# Mutating a minibinder against an RHS repeat protein

One tyrosine stood out on the strands of the target, an RHS repeat domain-containing protein from Enterobacteriaceae: it both touched a side chain of the starting 94-residue minibinder and hydrogen-bonded to its backbone. All structures and outcomes described here were computed, not measured.

Target sequence: ELRAVYDRSGTQVRGFTYDAEHAGRMVAHHYAGRPESCYRYDDTGRVTEQANPEGLDYRFEYGESRVIITDSLNRREVLYTEGEGGLKRVVKKEHADGSITRSEYDEAGRLKAQTDAAGRRTEYSLHMASG

Starting binder: GERSINLLIFITLSNGKVVQIPIHVDLEKGRLSHKLPNASIDYEIDEDEKTILVTVLLFDEDTGEYSAFRHIFSYTDDDVAFSDDDITSVELSN

Structure prediction before any mutation:
Amino acid sequence: ELRAVYDRSGTQVRGFTYDAEHAGRMVAHHYAGRPESCYRYDDTGRVTEQANPEGLDYRFEYGESRVIITDSLNRREVLYTEGEGGLKRVVKKEHADGSITRSEYDEAGRLKAQTDAAGRRTEYSLHMASG
Amino acid sequence: GERSINLLIFITLSNGKVVQIPIHVDLEKGRLSHKLPNASIDYEIDEDEKTILVTVLLFDEDTGEYSAFRHIFSYTDDDVAFSDDDITSVELSN
């Protein structure tokens, strides 16, 4: 289980807490000096709730080809996915205001283009160095 | 290019396996890129608040399920809220 991450000076910069009744299940993490974000899971081990003390909380509802995300202001987003297994990708996002953005991927699953709610399409070069 | 940020996301799978997701954000193009083949990353960059909201859908090969994780990062014009240069070791427990 990952418990902590340290910087070059040996100072802890991340910490992680695990459920005593489920080995390997992370229930909280934090950046050094900041309060913990907390996680809750369904019976299949997927995150269903995330509590973030310095931001919005989130709830996640899973379907075969979409994830519904509801924040603590009751704003709802839907991420629609296509593909199988580890190549499943978010191809469409419905924002809380009803606007839609779309994403296109190459055969290796790398982001190739995005289309914003106004219909403006941005293409990305596949030869760019990874960062 | 010149306005870019490198981030590292740590995610623990249900079997205790840790996944490290290196992410590059090109602020001029508003583009986030990553090389992890079994993850789908959705993102929003807010240049006014100087935040990057990242939603990771990560496939767990052991369970056959996706799980979602959401992370928010704050940045400055000179710094990132988190950078790869800050990490030289990890502590694990068995």

That tyrosine was Y62. Each candidate carried mutations in the binder and was compared with the baseline, the best design up to that point.

## Candidate 1

We scored L to G at position 57 with E to D at position 91, and the verdict was a large predicted loss. Binder L57 had rested against target V67, while E91 had hydrogen-bonded to target R3, A4 and Y6. No reliable complex emerged. Glycine removes a hydrophobic side chain and tends to destabilize strands, and aspartate shortens the acid's reach, so either could have contributed.

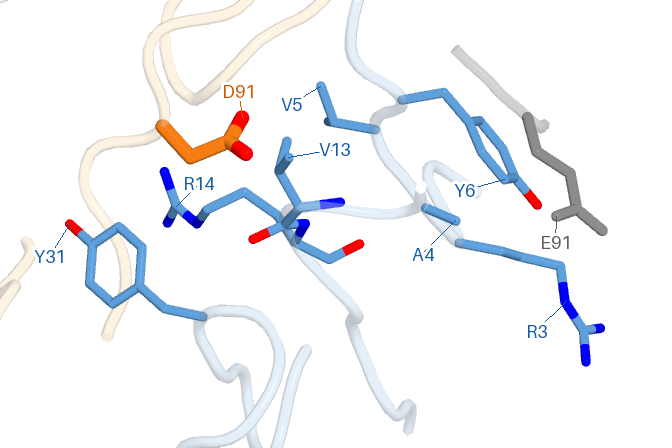
E to D at position 91, overlaid on the earlier pose near target R3, A4 and Y6, with the old side chain gray, the new one orange and target residues blue. The close-ups each come from a single predicted structure, whose polar contacts are dashed; the description keeps to bonds found in a majority of the models.

## Candidate 2

With R to G at position 70 and E to D at position 91, predicted binding appeared greatly diminished. Binder R70 had lain against target Y58 and I69, formed a salt bridge with E77 and hydrogen-bonded through its backbone to Q50. Glycine offers neither bulk nor charge, which may explain why the binder could not be placed reliably, although D91 remained a suspect too.

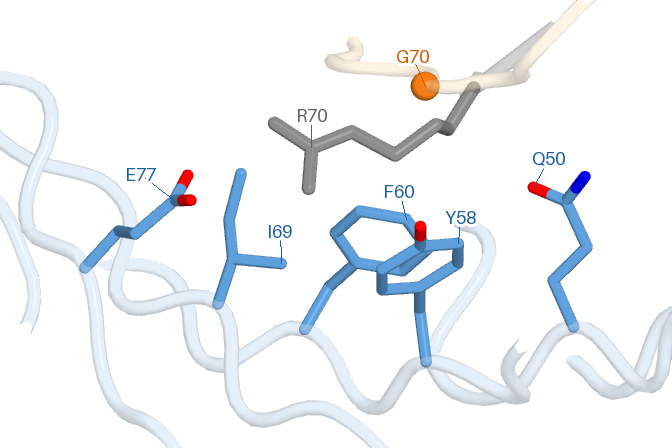
R to G at position 70, overlaid on the earlier pose beside target Q50, Y58, I69 and E77.

## Candidate 3

Our calculations indicated that F to D at position 59 with T to V at position 88 disfavored complex formation. The binder's F59 ring had covered target G85 and G86, whereas aspartate reached only G85. Glycines leave backbone exposed, probably a better seat for a ring than for a charge. Binder V88 stayed against target R8 but lacked the hydroxyl that had bonded to the backbone of D7.

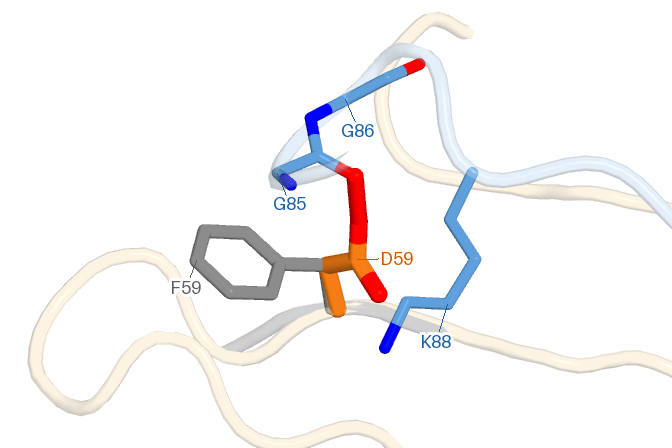
F to D at position 59, beside target G85, G86 and K88.

## Candidate 4

Once G to Y at position 16 and R to E at position 70 were introduced, the design became a far weaker binder by prediction. Binder G16 had only grazed target G24. The model gave no dependable pose, but reversing the charge at position 70 would set an acid beside target E77, plausibly replacing attraction with repulsion.

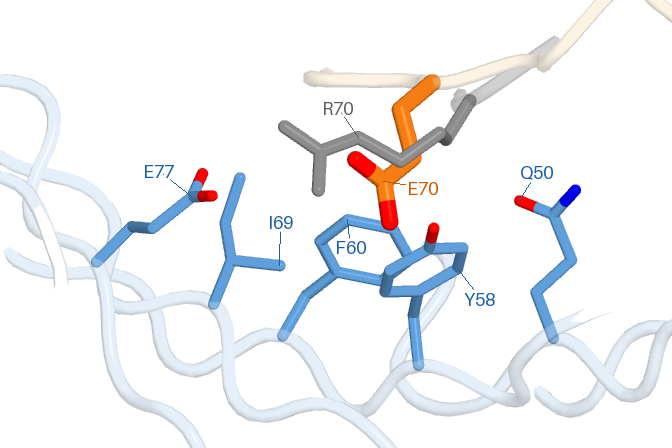
R to E at position 70, overlaid on the earlier pose beside target Y58, I69 and E77.

## Candidate 5

A variant with I to T at position 23 and A to Y at position 68 was built from the baseline, and it was predicted to be much the weaker binder. Binder I23 had made no lasting target contact, but A68 had nestled against target F60 and Y62, its backbone bonded to the latter. The variant's placement was uncertain. Tyrosine may have been too large here, though T23 might also have disturbed the fold.

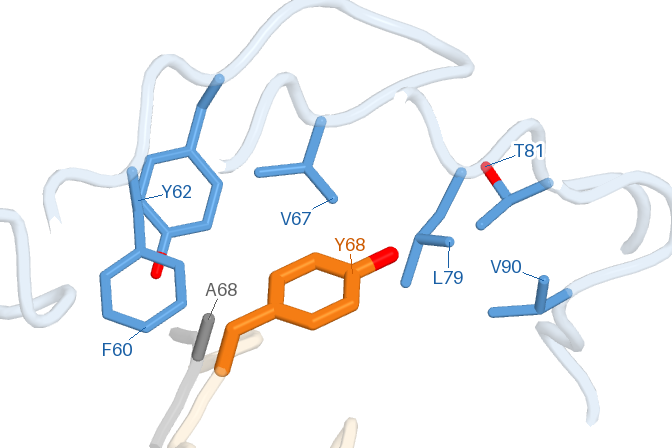
A to Y at position 68, near target F60, Y62 and V67.

## Candidate 6

Scoring F to I at position 10 with R to I at position 31 returned a predicted loss. Binder F10 had spanned target L2, V5 and F16, while isoleucine merely brushed L2. Binder I31 kept the arginine's contact with target Y124. The pose also moved, separating binder L57 from target V67, so reduced packing at position 10 was only one possible cause.

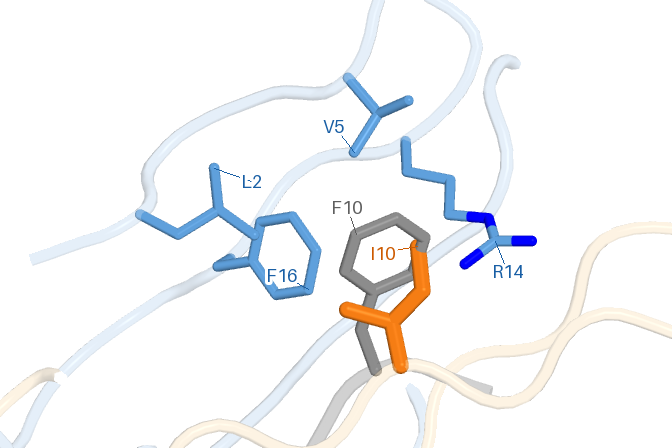
F to I at position 10, beside target L2, V5 and F16.

## Candidate 7

In the presence of I to E at position 23 and R to N at position 70, modelled binding appeared sharply reduced. No trustworthy pose was found. Asparagine is too short and too neutral to reproduce the arginine's packing against target Y58 and its salt bridge to E77. All three replacements of binder R70 had now fared badly, suggesting that it mattered, though each came with another mutation.

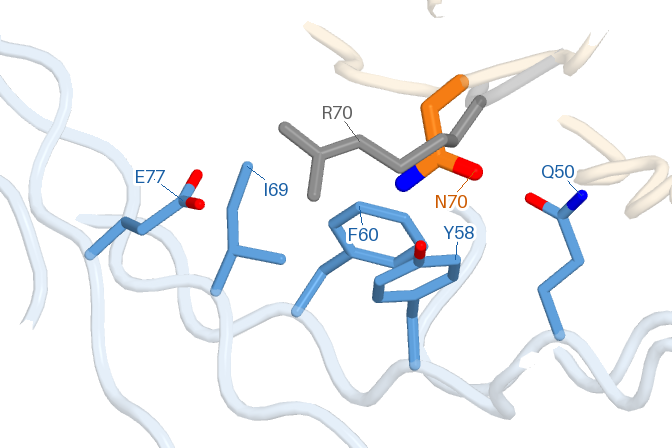
N in place of R at position 70, overlaid on the earlier pose near target Y58, I69 and E77.

## Candidate 8

The calculations indicated that L to A at position 7 with L to S at position 8 favored complex formation. Both lay on the binder's first strand, where only L8 had touched the target, faintly, at R14. Neither replacement made a persistent contact. Elsewhere, binder N38 met target G86, binder F59 and G64 engaged target K88, and binder L57 left target V67. The benefit was presumably indirect, and this candidate became the baseline.

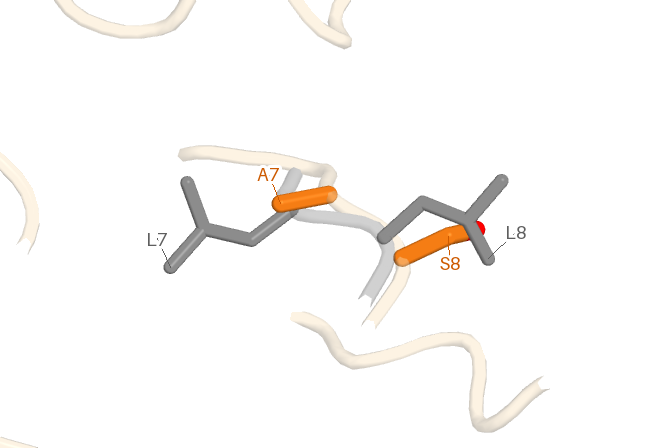
L to A at position 7 and L to S at position 8, with no target residue near enough to draw.

## Candidate 9

After S to L at position 8 and Y to F at position 66 were introduced, the binder was expected to be weaker. The restored leucine made no lasting contact. In the baseline, binder Y66 had leaned on target Y62 and hydrogen-bonded to the backbone of G63 and R66. Phenylalanine, lacking the hydroxyl, lay against target K88 in a shifted pose. The missing bonds offered a plausible explanation.

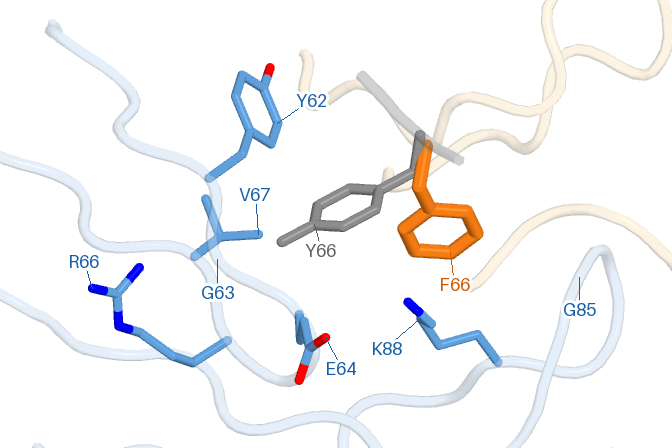
Y to F at position 66, near target Y62, G63, R66 and K88.

## Candidate 10

The variant with F to L at position 59 and A to R at position 68 was predicted to bind far more weakly than the baseline. Binder F59 had by then rested on target T81 and K88, and A68 still on F60 and Y62. No credible pose resulted. Like tyrosine earlier, arginine probably overfilled the alanine's space, although losing the ring at position 59 could also have mattered.

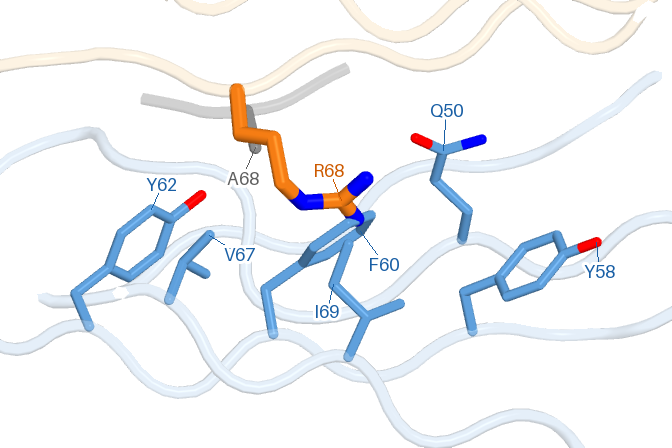
A to R at position 68, overlaid on the earlier pose near target F60 and Y62.

## Candidate 11

We scored S to R at position 40 with Y to F at position 43 and obtained a large predicted loss. Binder S40 had sat against target R89 and bonded to the backbone of V90, while Y43 had touched target L111 and bonded to Q114. The complex could not be modelled with confidence. Both hydroxyls were gone, and a bulky positive side chain beside target R89 may have added repulsion.

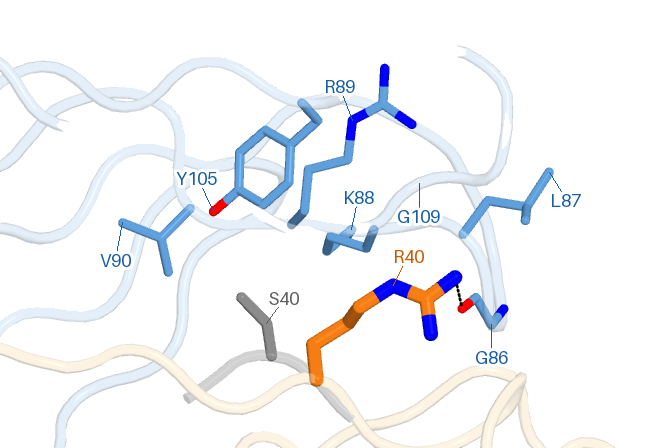
S to R at position 40, near target K88, R89 and V90.

## Candidate 12

With T to Y at position 12 and H to L at position 71, predicted binding appeared diminished. Binder T12 had touched and hydrogen-bonded to target Y18, whereas tyrosine lay against L2, F16 and M26 in an altered pose. Binder L71 lost the histidine's faint contacts with target R14, H29 and Y31. The extra hydrophobic packing apparently did not repay what was lost.

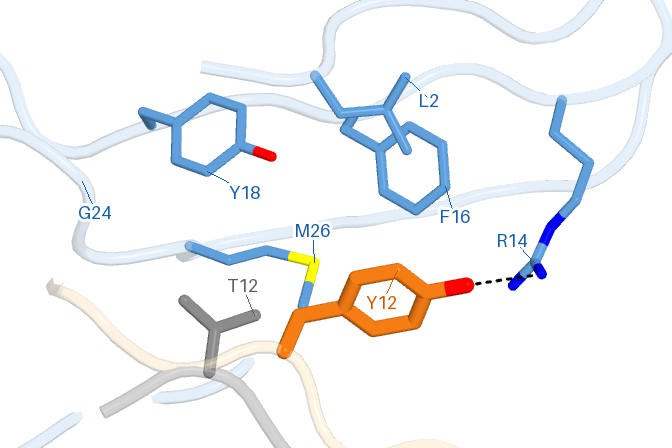
T to Y at position 12, near target L2, F16, Y18 and M26.

## Candidate 13

Our calculations indicated that Y to F at position 66 with S to F at position 67 disfavored the complex. Binder F66 touched target Y62 and V67 but again lacked the tyrosine's hydrogen bonds. Binder F67 stayed against target R46, losing the serine's bonds to Y62 and the backbone of V47. The pose shifted and binder A68 parted from target Y62, suggesting that these hydroxyls had helped align the strand.

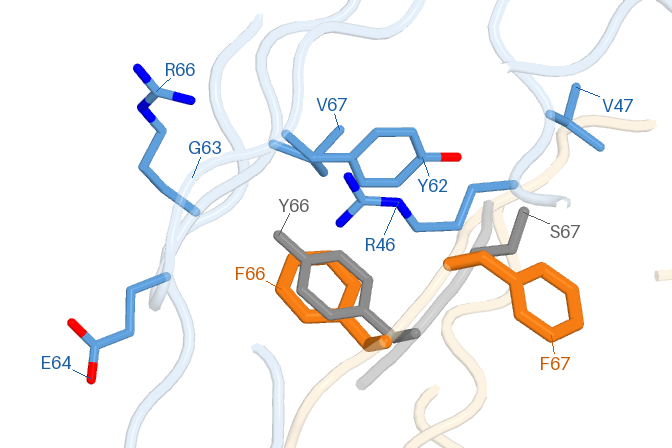
Y to F at position 66 and S to F at position 67, near target R46, V47, Y62 and G63.

## Candidate 14

Once F to Y at position 10 and L to Q at position 92 were introduced, the design became a tighter binder by prediction. Both old residues had touched target L2, and L92 also E1, yet neither replacement held a contact. The binder repositioned, its E44 bonding to target H95, F59 meeting G85 and E65 meeting R46, while its backbone bonds to target R89 disappeared. More polar side chains may have favored this arrangement, but the contacts did not settle why. This candidate became the baseline.

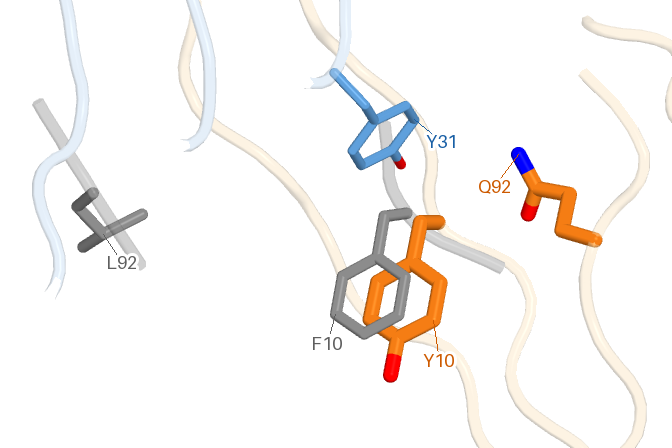
F to Y at position 10 and L to Q at position 92, with the old binder overlaid on the new pose and target Y31 drawn.

## Candidate 15

A variant carrying D to E at position 42 and L to F at position 57 was computed to be much weaker than the baseline. Binder E42 kept the salt bridge to target K93 but exchanged L79 for V90. Binder L57 had only skimmed target T81 and V90, whereas F57 pressed against V67, L79 and V90. Binder E44 lost its bond to target H95. Crowding was possible, but these contacts hardly explained so large a drop.

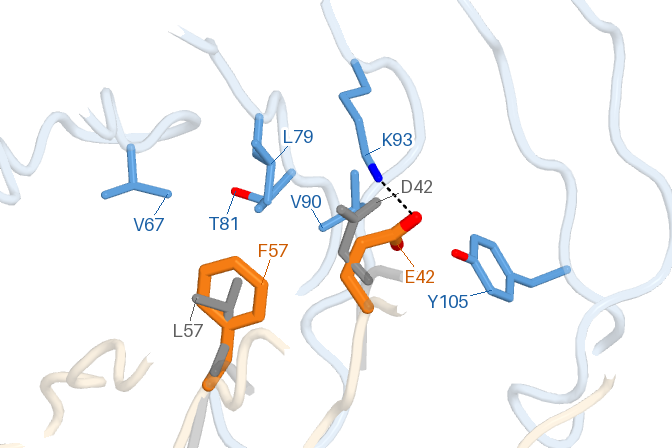
D to E at position 42 and L to F at position 57, near target V67, L79, V90 and K93.

## Candidate 16

Scoring T to S at position 12 with R to K at position 31 gave a predicted loss. Binder S12 kept the contact with target M26 but lost the threonine's packing and hydrogen bond with H29. Binder K31 still touched target Y124 but lacked the arginine's bond to the backbone of L111. The pose moved, suggesting that threonine's methyl group, arginine's guanidinium or both had helped hold it.

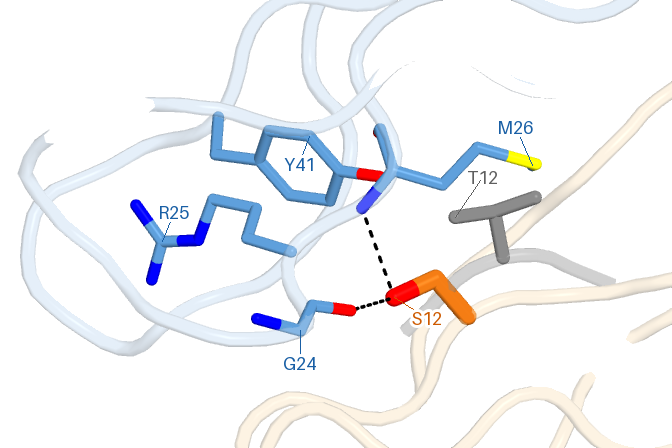
T to S at position 12, with the old binder overlaid on the new pose near target M26 and Y41.

## What the predictions favored

Candidate 14 was the best design, with a confidently modelled interface and far better predicted binding than the start. It carried L to A at position 7, L to S at position 8, F to Y at position 10 and L to Q at position 92.

Final binder: GERSINASIYITLSNGKVVQIPIHVDLEKGRLSHKLPNASIDYEIDEDEKTILVTVLLFDEDTGEYSAFRHIFSYTDDDVAFSDDDITSVEQSN

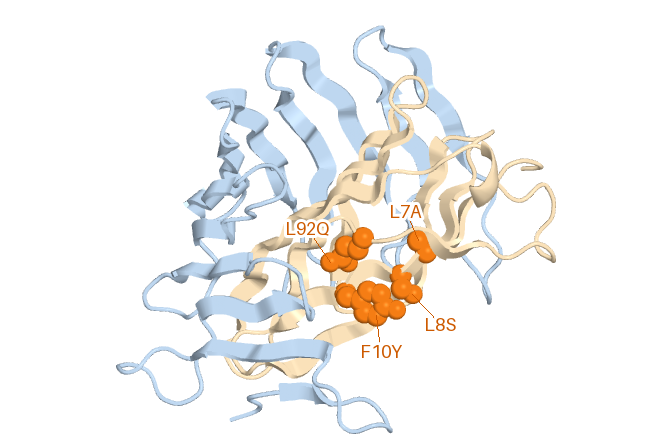
The final complex, with the target pale blue, the binder pale orange and side chains that differ from the start as orange spheres.

Because mutations came in pairs, each preference was an inference. The predictions favored a binder strand running across target R46, V47, Y58, F60 and Y62, with hydroxyls at positions 66 and 67, a small residue at 68 and arginine at 70 to reach target E77. They also favored a ring at binder position 59 over target G85 and G86, a moderate aliphatic residue at 57, and acids at 42 and 44 facing target K93.

Around this core, the preferred binder kept T12 by target H29, R31 by Y124, S40 by R89 and Y43 by Q114, while positions 7, 8, 10 and 92 accepted smaller or more polar residues. The predictions argued against adding bulk at binder positions 40, 57 and 68, removing the positive charge at 70, or trading hydrogen-bonding groups for hydrophobic contact.